# Side-chain changes at a nanobody interface with a response regulator domain

The site posed a mixed chemical problem. A run of isoleucines at the target's C-terminus offered a greasy surface, while the neighbouring loop and strand presented backbone groups in need of hydrogen-bond partners, with lysines nearby. A binder had to accommodate both kinds of surface at once.

The target was a response regulatory domain-containing protein from unclassified Elusimicrobiota, possibly a single domain of it: MGKKPLRILAIDDNLNCLRVAAKYLTLVGGHLVDVASSGTEGLKKAFELRPDLILLDMIMPDMNGLEVMDGLYTNADTREIPVIVVTGARVSESDYAVLKAKTNFMQLEEKPADFKKLLKTIEIII

The starting binder was a 124-residue nanobody (VHH): QVQLVESVGGLVQPGDSLRLSCAASGPGSRALPMAWFRQVPGKEREFVSHIKVLGRAAYADSVEGRFTISRDSAKRTVYLQMNTLAPEDTAAYYCAAMTEPSELLLSPEGYDSWGQGTLVTVSS

Predicted structure:
Amino acid sequence: MGKKPLRILAIDDNLNCLRVAAKYLTLVGGHLVDVASSGTEGLKKAFELRPDLILLDMIMPDMNGLEVMDGLYTNADTREIPVIVVTGARVSESDYAVLKAKTNFMQLEEKPADFKKLLKTIEIII
Amino acid sequence: QVQLVESVGGLVQPGDSLRLSCAASGPGSRALPMAWFRQVPGKEREFVSHIKVLGRAAYADSVEGRFTISRDSAKRTVYLQMNTLAPEDTAAYYCAAMTEPSELLLSPEGYDSWGQGTLVTVSS
């Protein structure tokens, strides 16, 4: 088991952010990375792939990160998948409370992503 | 904010087993990296075991093979199964949680939430 690669699903409507994250997490992190460019696609892939970890952007036009968290949490098949939220926007105190109420919420990280720090956080928590 | 409550410990004989539990509750309770530490009077808290969110565990050399850390499916309760107890295992056992990530997984300084401790006494 030791240092088994994780299957990570990155959900972000910014295609450049997805491409960079996938490349860094794969090449430097040694993980298996799938991407979703919308909240709707993210929920579908979370159910289909059952990843070990989800990286989730908060601001997306079709379905924001809070709505994605709700969809994950209300489905028994995805409810326990750990989620790290990565966002460039300030998260209000009330939105943060909503995230913290879900037991699969792990951490809030800021954009632009410090991928070295993110990989370390994954290693420490997961 | 996160509240950690350990189960009651006990007085046991050498060779006995005992199971401790630690339940997390309150604001900020979620699946967290968690650990057990122990302390003998006059000494610093000693690392016993930790468990990460997806169940990967580590143990101090002194307990590996005898102690097992685990967590429930909801990941809010952590257990420490202590087998083949010996007098040197006598200590106050503390549950700890890491709400802010820290690289200090084996040190008390890495953990920001603590239980009140529970006494385990193995007769000599």

All structures were generated by a model, and all binding effects were predicted from those structures rather than measured. Each round altered the template, meaning the leading design at that point, and was judged against it. Changes always refer to the binder, whose numbering is sequential rather than by an antibody scheme.

## 1. P33T/R56I

In CDR1, P33 rested on target I125, and in CDR2, R56 hydrogen-bonded to the backbone of target G2. The double variant underperformed in silico and was dropped. T33 bonded to the backbone of target I124, but I56 only grazed target I126, and binder A31 lost its backbone bond to target T103. New packing by binder L32 and V53 apparently did not compensate, though neither change was tested alone.

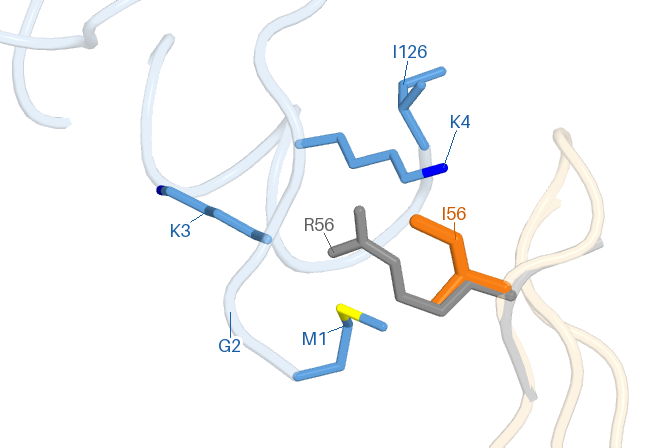
R56I beside target M1, G2, K3, K4 and I126, with the old side chain gray, the new one orange and target residues blue. These views use one predicted model apiece and draw its polar contacts as dashes; some don't hold up in repeat predictions, and the text doesn't count them.

## 2. V53L/L105W

V53 in CDR2 lay against target M106 and I125 and made a backbone-to-backbone bond with I125, whereas L105 in CDR3 merely brushed target I124. In silico, the pair underperformed the template. L53 kept those interactions and added target P82 and I126, while W105 reached target M1. The contacts did not explain the decline, but added hydrophobic bulk was clearly no guarantee of improvement.

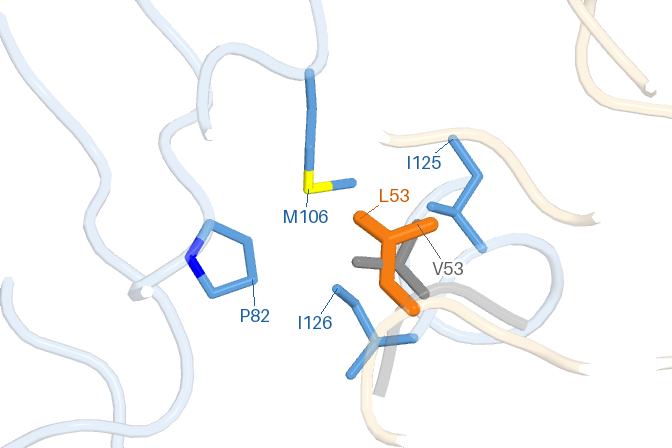
V53L with target P82, M106, I125 and I126.

## 3. S102Y

S102 in CDR3 made only glancing contact with target I124. Tyrosine here underperformed in silico. The ring engaged I124 no more closely, although binder V53 gained target P82 and binder P101 gained target T121. No lost contact accounted for the result.

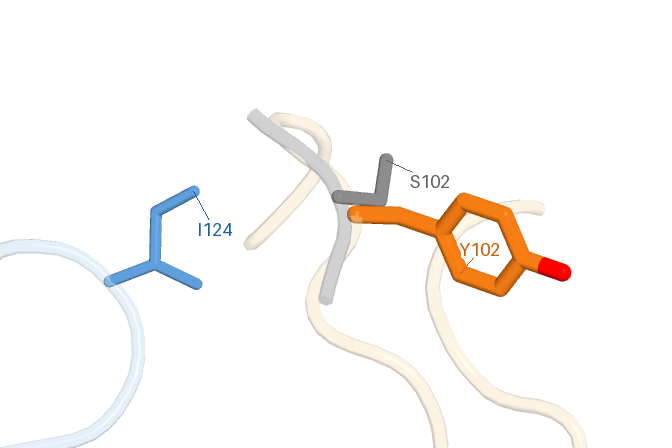
S102Y next to target I124.

## 4. S102Q

The same serine, at the edge of target I124, became glutamine. This variant matched the template in silico and was not adopted. Q102 remained peripheral, while binder R56 gained packing with target K4 and binder R30 lost it with target F105. A flexible polar chain seemed tolerable here but had little to offer.

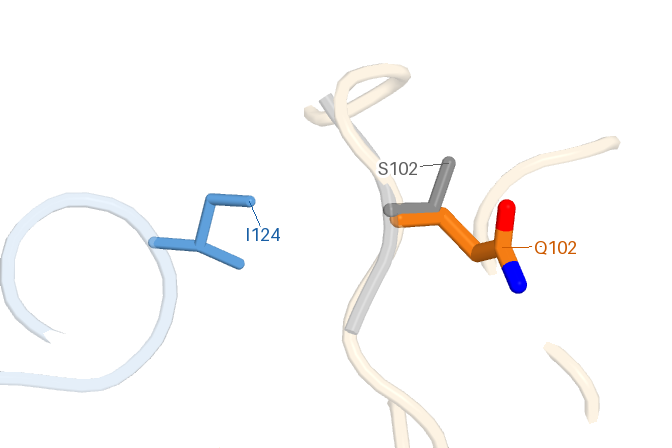
S102Q next to target I124.

## 5. L105I

L105 in CDR3, which skimmed target I124, was exchanged for its isomer. Performance in silico was essentially unchanged, and leucine stayed. I105 had no persistent contact with the target, suggesting that the original touch contributed little.

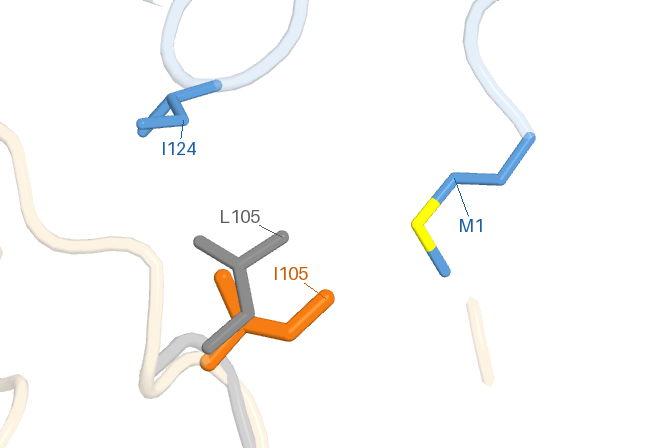
L105I with target M1 and I124.

## 6. A31S/R56H

A31 in CDR1 shared a backbone hydrogen bond with target T103, and R56 in CDR2 bonded to the backbone of target G2. Together the changes underperformed in silico. S31 preserved its bond, but H56 lost G2 and only brushed target I126. Binder V53 gained packing, and binder L54 gained a backbone bond to I126. As in round 1, losing arginine's reach may have mattered, although the pairing prevented attribution.

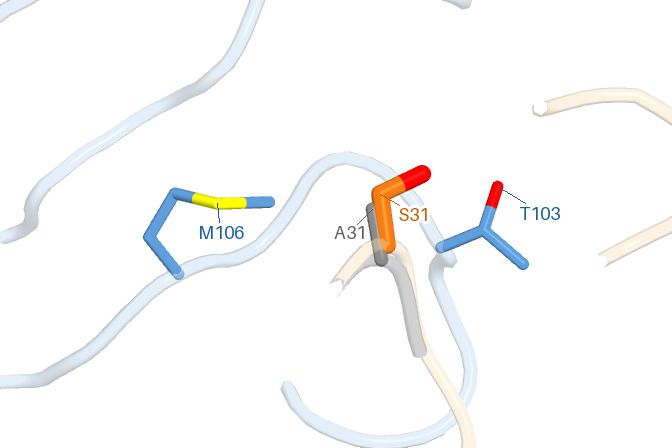
A31S with target T103 and M106.

## 7. P101S

P101 in CDR3 nestled against target Q107, I124 and I125. The serine variant underperformed by a wide margin in silico, and the model could not place it reliably. Proline probably supplied both a nonpolar face for the isoleucines and a restraint on the loop, neither of which serine could provide.

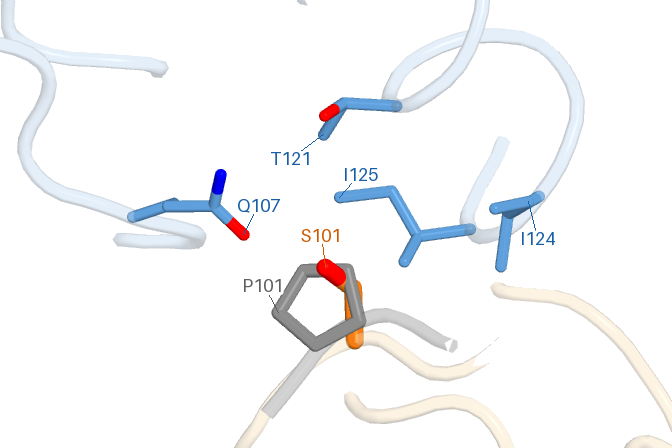
P101S with target Q107, T121, I124 and I125.

## 8. P33V

P33, the CDR1 residue lying on target I125, was replaced by valine. This design outperformed the template in silico and took its place. V33 itself touched target I124 and I125 only lightly, but its neighbours shifted. Binder L32 settled onto target M106 and I125, and binder R30 traded its backbone bond to M106 for packing. Binder A31 and framework R76 lost their interactions with target T103.

Removing proline may have let CDR1 settle differently. However, L32 made the same gains in round 1, so those alone were insufficient. Valine's nonpolar side chain may also have suited the isoleucines better than threonine's hydroxyl.

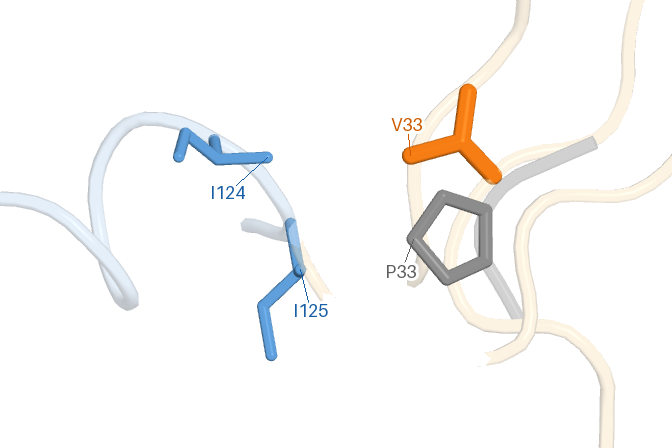
P33V with target I124 and I125.

## 9. L54Y

In the new template, L54 of CDR2 fitted against target D52, P82 and I126. Tyrosine underperformed severely in silico. Y54 retained these partners and added a bond to the D52 backbone, yet binder V53 lost its packing with target P82, M106 and I126. The larger ring probably displaced its neighbour, at a cost the new bond could not repay.

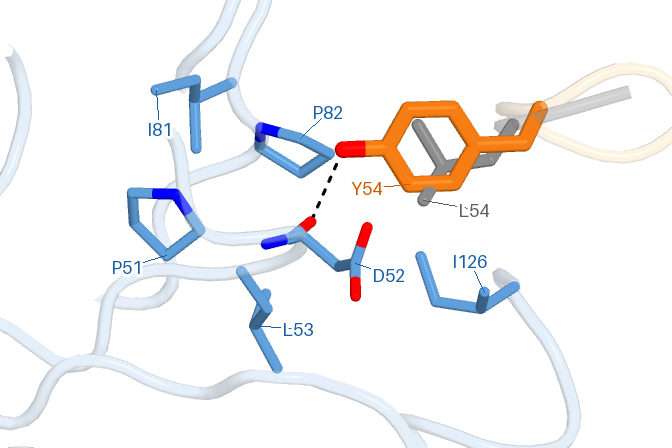
L54Y with target P51, D52, L53, I81, P82 and I126.

## 10. R30T/V33R

Within CDR1, R30 bonded to the backbone of target T103 and leaned on M106, while V33 lightly touched target I124 and I125. In silico the variant greatly underperformed, and no dependable binding arrangement emerged. A long, charged arginine beside the isoleucines was a plausible cause, but the shortening at position 30 could also have contributed.

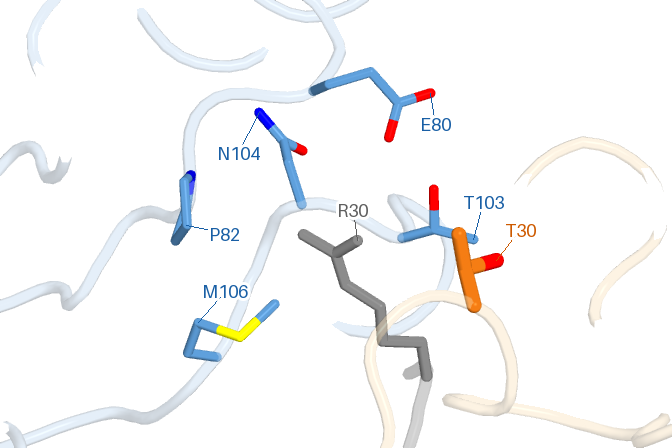
R30T, with the variant laid onto the earlier design's pose, near target E80, P82, T103, N104 and M106.

## 11. L32M

L32 in CDR1 lay across target M106 and I125. Methionine performed on a par with it in silico, so the template stood. M32 kept both partners, although binder P101 lost contact with target Q107. The two similarly sized hydrophobic residues appeared interchangeable here.

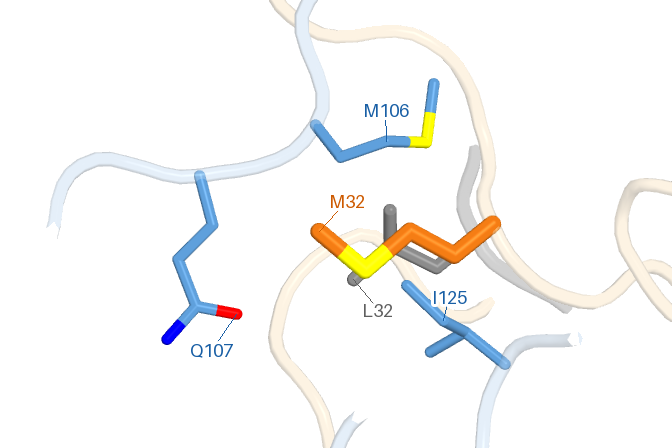
L32M with target M106, Q107 and I125.

## 12. L54D

L54, seated against target D52, P82 and I126, was changed to aspartate. The result was marked underperformance in silico, with no trustworthy placement of the binder. A carboxylate would have been costly to bury against proline and isoleucine, and may have been repelled by target D52. Taken with round 9, this suggested that both size and polarity mattered.

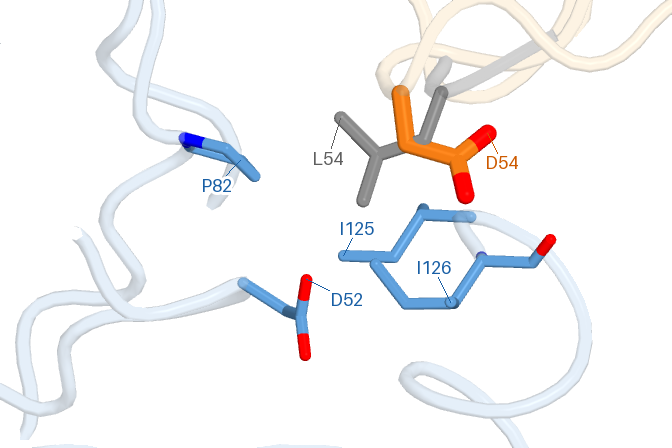
L54D with target D52, P82, I125 and I126.

## 13. R30S/E103Y

R30 in CDR1 contacted target M106 and bonded to the target T103 backbone, while E103 in CDR3 formed a salt bridge with target K120. This combination underperformed in silico. S30 only skimmed target F105 and M106, and Y103 lay against target K120 and I124 without a charge to pair. Either lost polar interaction could have outweighed the packing gained by binder V33 and R76.

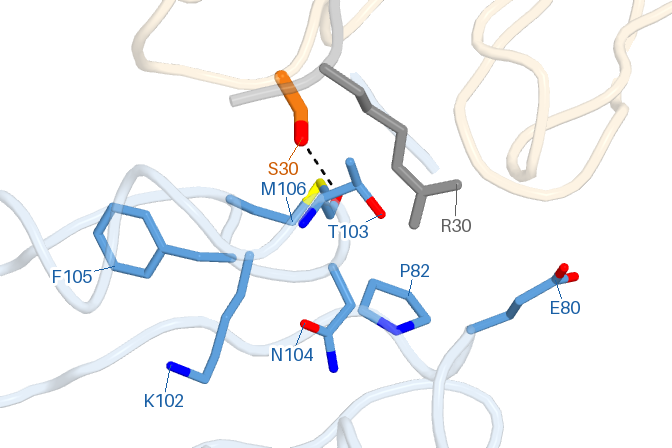
R30S with target E80, P82, K102, T103, N104, F105 and M106.

## 14. S29K

S29 in CDR1 scarcely reached target K100. With lysine, the design outperformed in silico and became the template. K29 stretched along target K100 and F105 and hydrogen-bonded to Q107 and the M106 backbone. Binder E100 also gained a bond to target Q107, while binder P101 lost packing with target I125. Lysine probably helped by combining a long hydrocarbon stem with a hydrogen-bond donor at its tip.

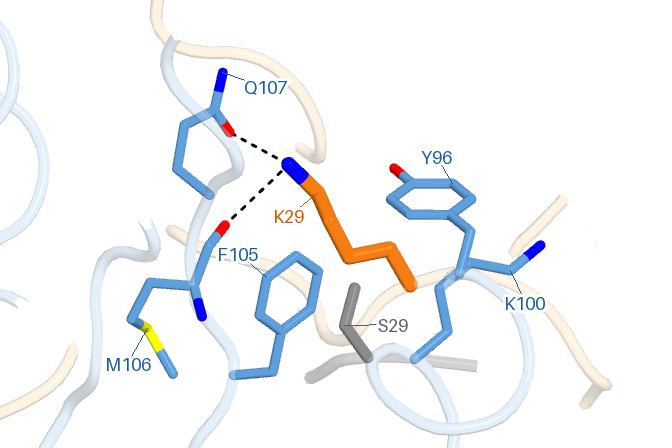
S29K with target Y96, K100, F105, M106 and Q107.

## 15. S102T/E103K

In CDR3, S102 grazed target I124, and E103 paired with target K120. The double change underperformed the template in silico. Both new residues merely brushed I124, the salt bridge vanished, and binder K29 lost contact with target K100. Placing a positive charge near K120 was the likelier cause, although threonine's effect was not isolated.

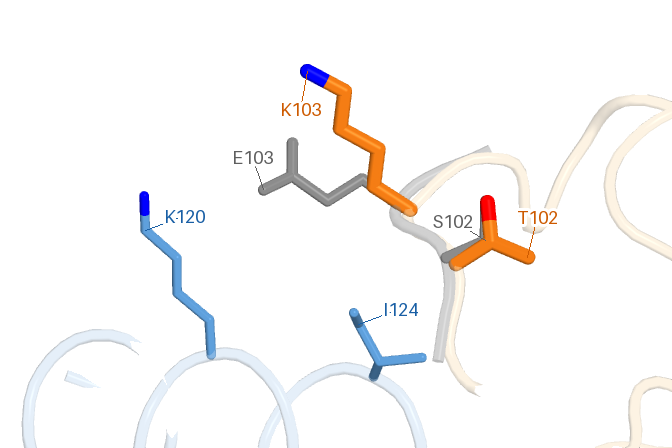
S102T and E103K with target K120 and I124.

## 16. R30N/L32G

In this template's CDR1, R30 lay against target T103 and bonded to its backbone, while L32 covered target M106 and I125. The variant outperformed in silico and was carried forward. N30 kept the T103 interactions and added packing with M106, whereas G32 retained only faint contact. Binder V33 closed onto target I124 and I125, and binder R76 regained target T103, though binder V53 lost packing with I125. Smaller residues may have let the loop sit closer, but the gain belonged to the pair.

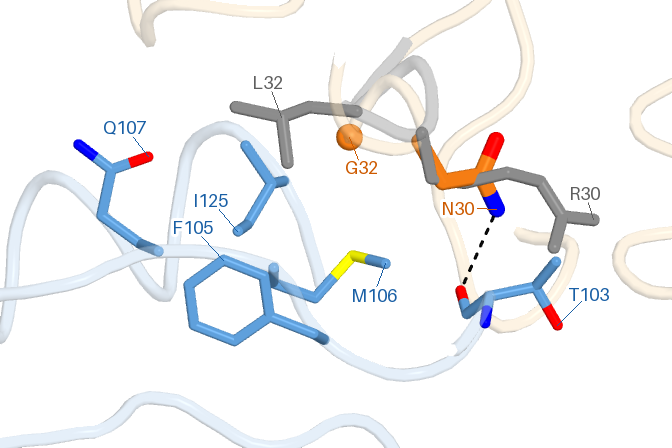
R30N and L32G with target T103, F105, M106, Q107 and I125.

## 17. E103D

E103 in CDR3, salt-bridged to target K120, was shortened to aspartate. The two designs were comparable in silico, and glutamate was retained. D103 preserved the bridge. Binder N30 gained bonds to the backbone of target K102 and F105, while binder K29 lost much of its hold. Alongside rounds 13 and 15, this suggested that negative charge mattered more than length.

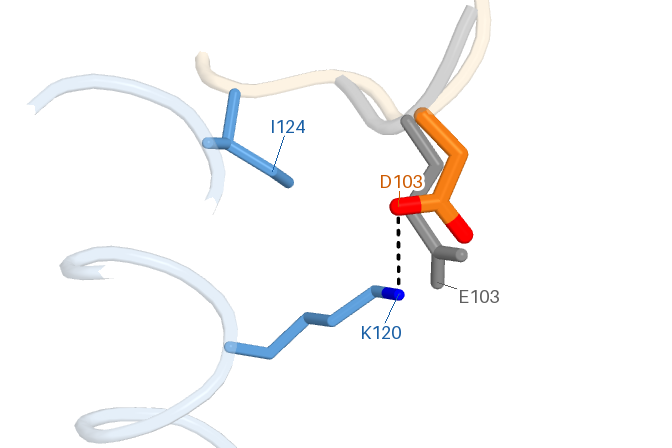
E103D with target K120 and I124.

## 18. L54H/R56E

In CDR2, L54 contacted target D52, P82 and I126, while R56 lightly touched target K4 and I126. The pair underperformed heavily in silico and was discarded. H54 bonded to the D52 backbone but lost I126, E56 only grazed target M1 and G2, and binder V53 lost target M106. As with tyrosine, a polar ring probably disturbed the local packing, though R56E may have shared responsibility.

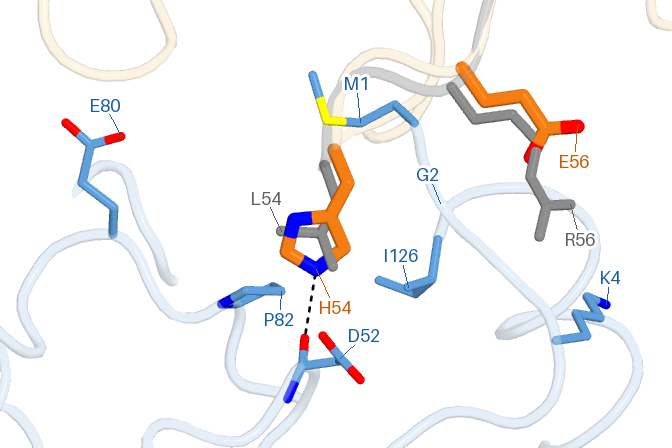
L54H and R56E with target M1, G2, K4, D52, E80, P82 and I126.

## The resulting design and what the target favored

The best design came from round 16 and carried S29K/R30N/L32G/P33V, all in CDR1. It far outperformed the starting nanobody in silico, and its interface was predicted with confidence.

Its sequence was: QVQLVESVGGLVQPGDSLRLSCAASGPGKNAGVMAWFRQVPGKEREFVSHIKVLGRAAYADSVEGRFTISRDSAKRTVYLQMNTLAPEDTAAYYCAAMTEPSELLLSPEGYDSWGQGTLVTVSS

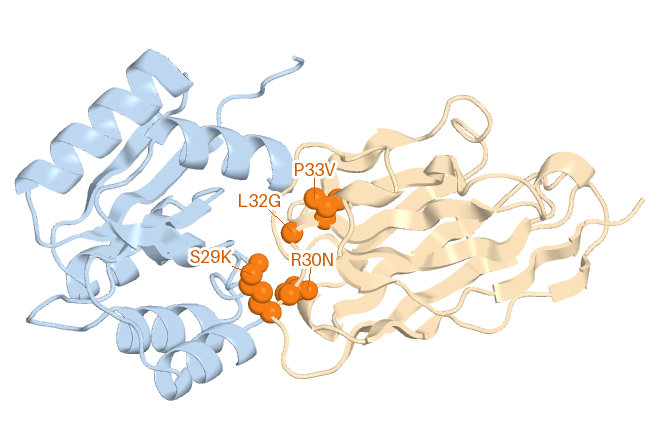
The whole final complex, with the target pale blue, the binder pale orange and side chains that differ from the start as orange spheres.

The predictions favored compact nonpolar residues around target I124, I125, I126 and P82: valine at binder positions 33 and 53, leucine at 54 and proline at 101. Binder K52 also lay along the isoleucines and bonded to the target E123 backbone, but was never varied.

Beside this patch, the predictions favored polar residues able to reach the target's loop and strand. Lysine at binder position 29 engaged target F105, M106 and Q107, and asparagine at 30, introduced together with glycine at 32, bonded to the target T103 backbone. An acidic residue at binder position 103, either glutamate or aspartate, suited target K120.

The predictions most clearly disfavored a ring or an acid at binder position 54 and serine in place of P101. On the weaker evidence of paired changes, they also argued against arginine at 33, removing the acid at 103 and replacing R56. Extra bulk at the peripheral positions 102 and 105 brought no predicted benefit.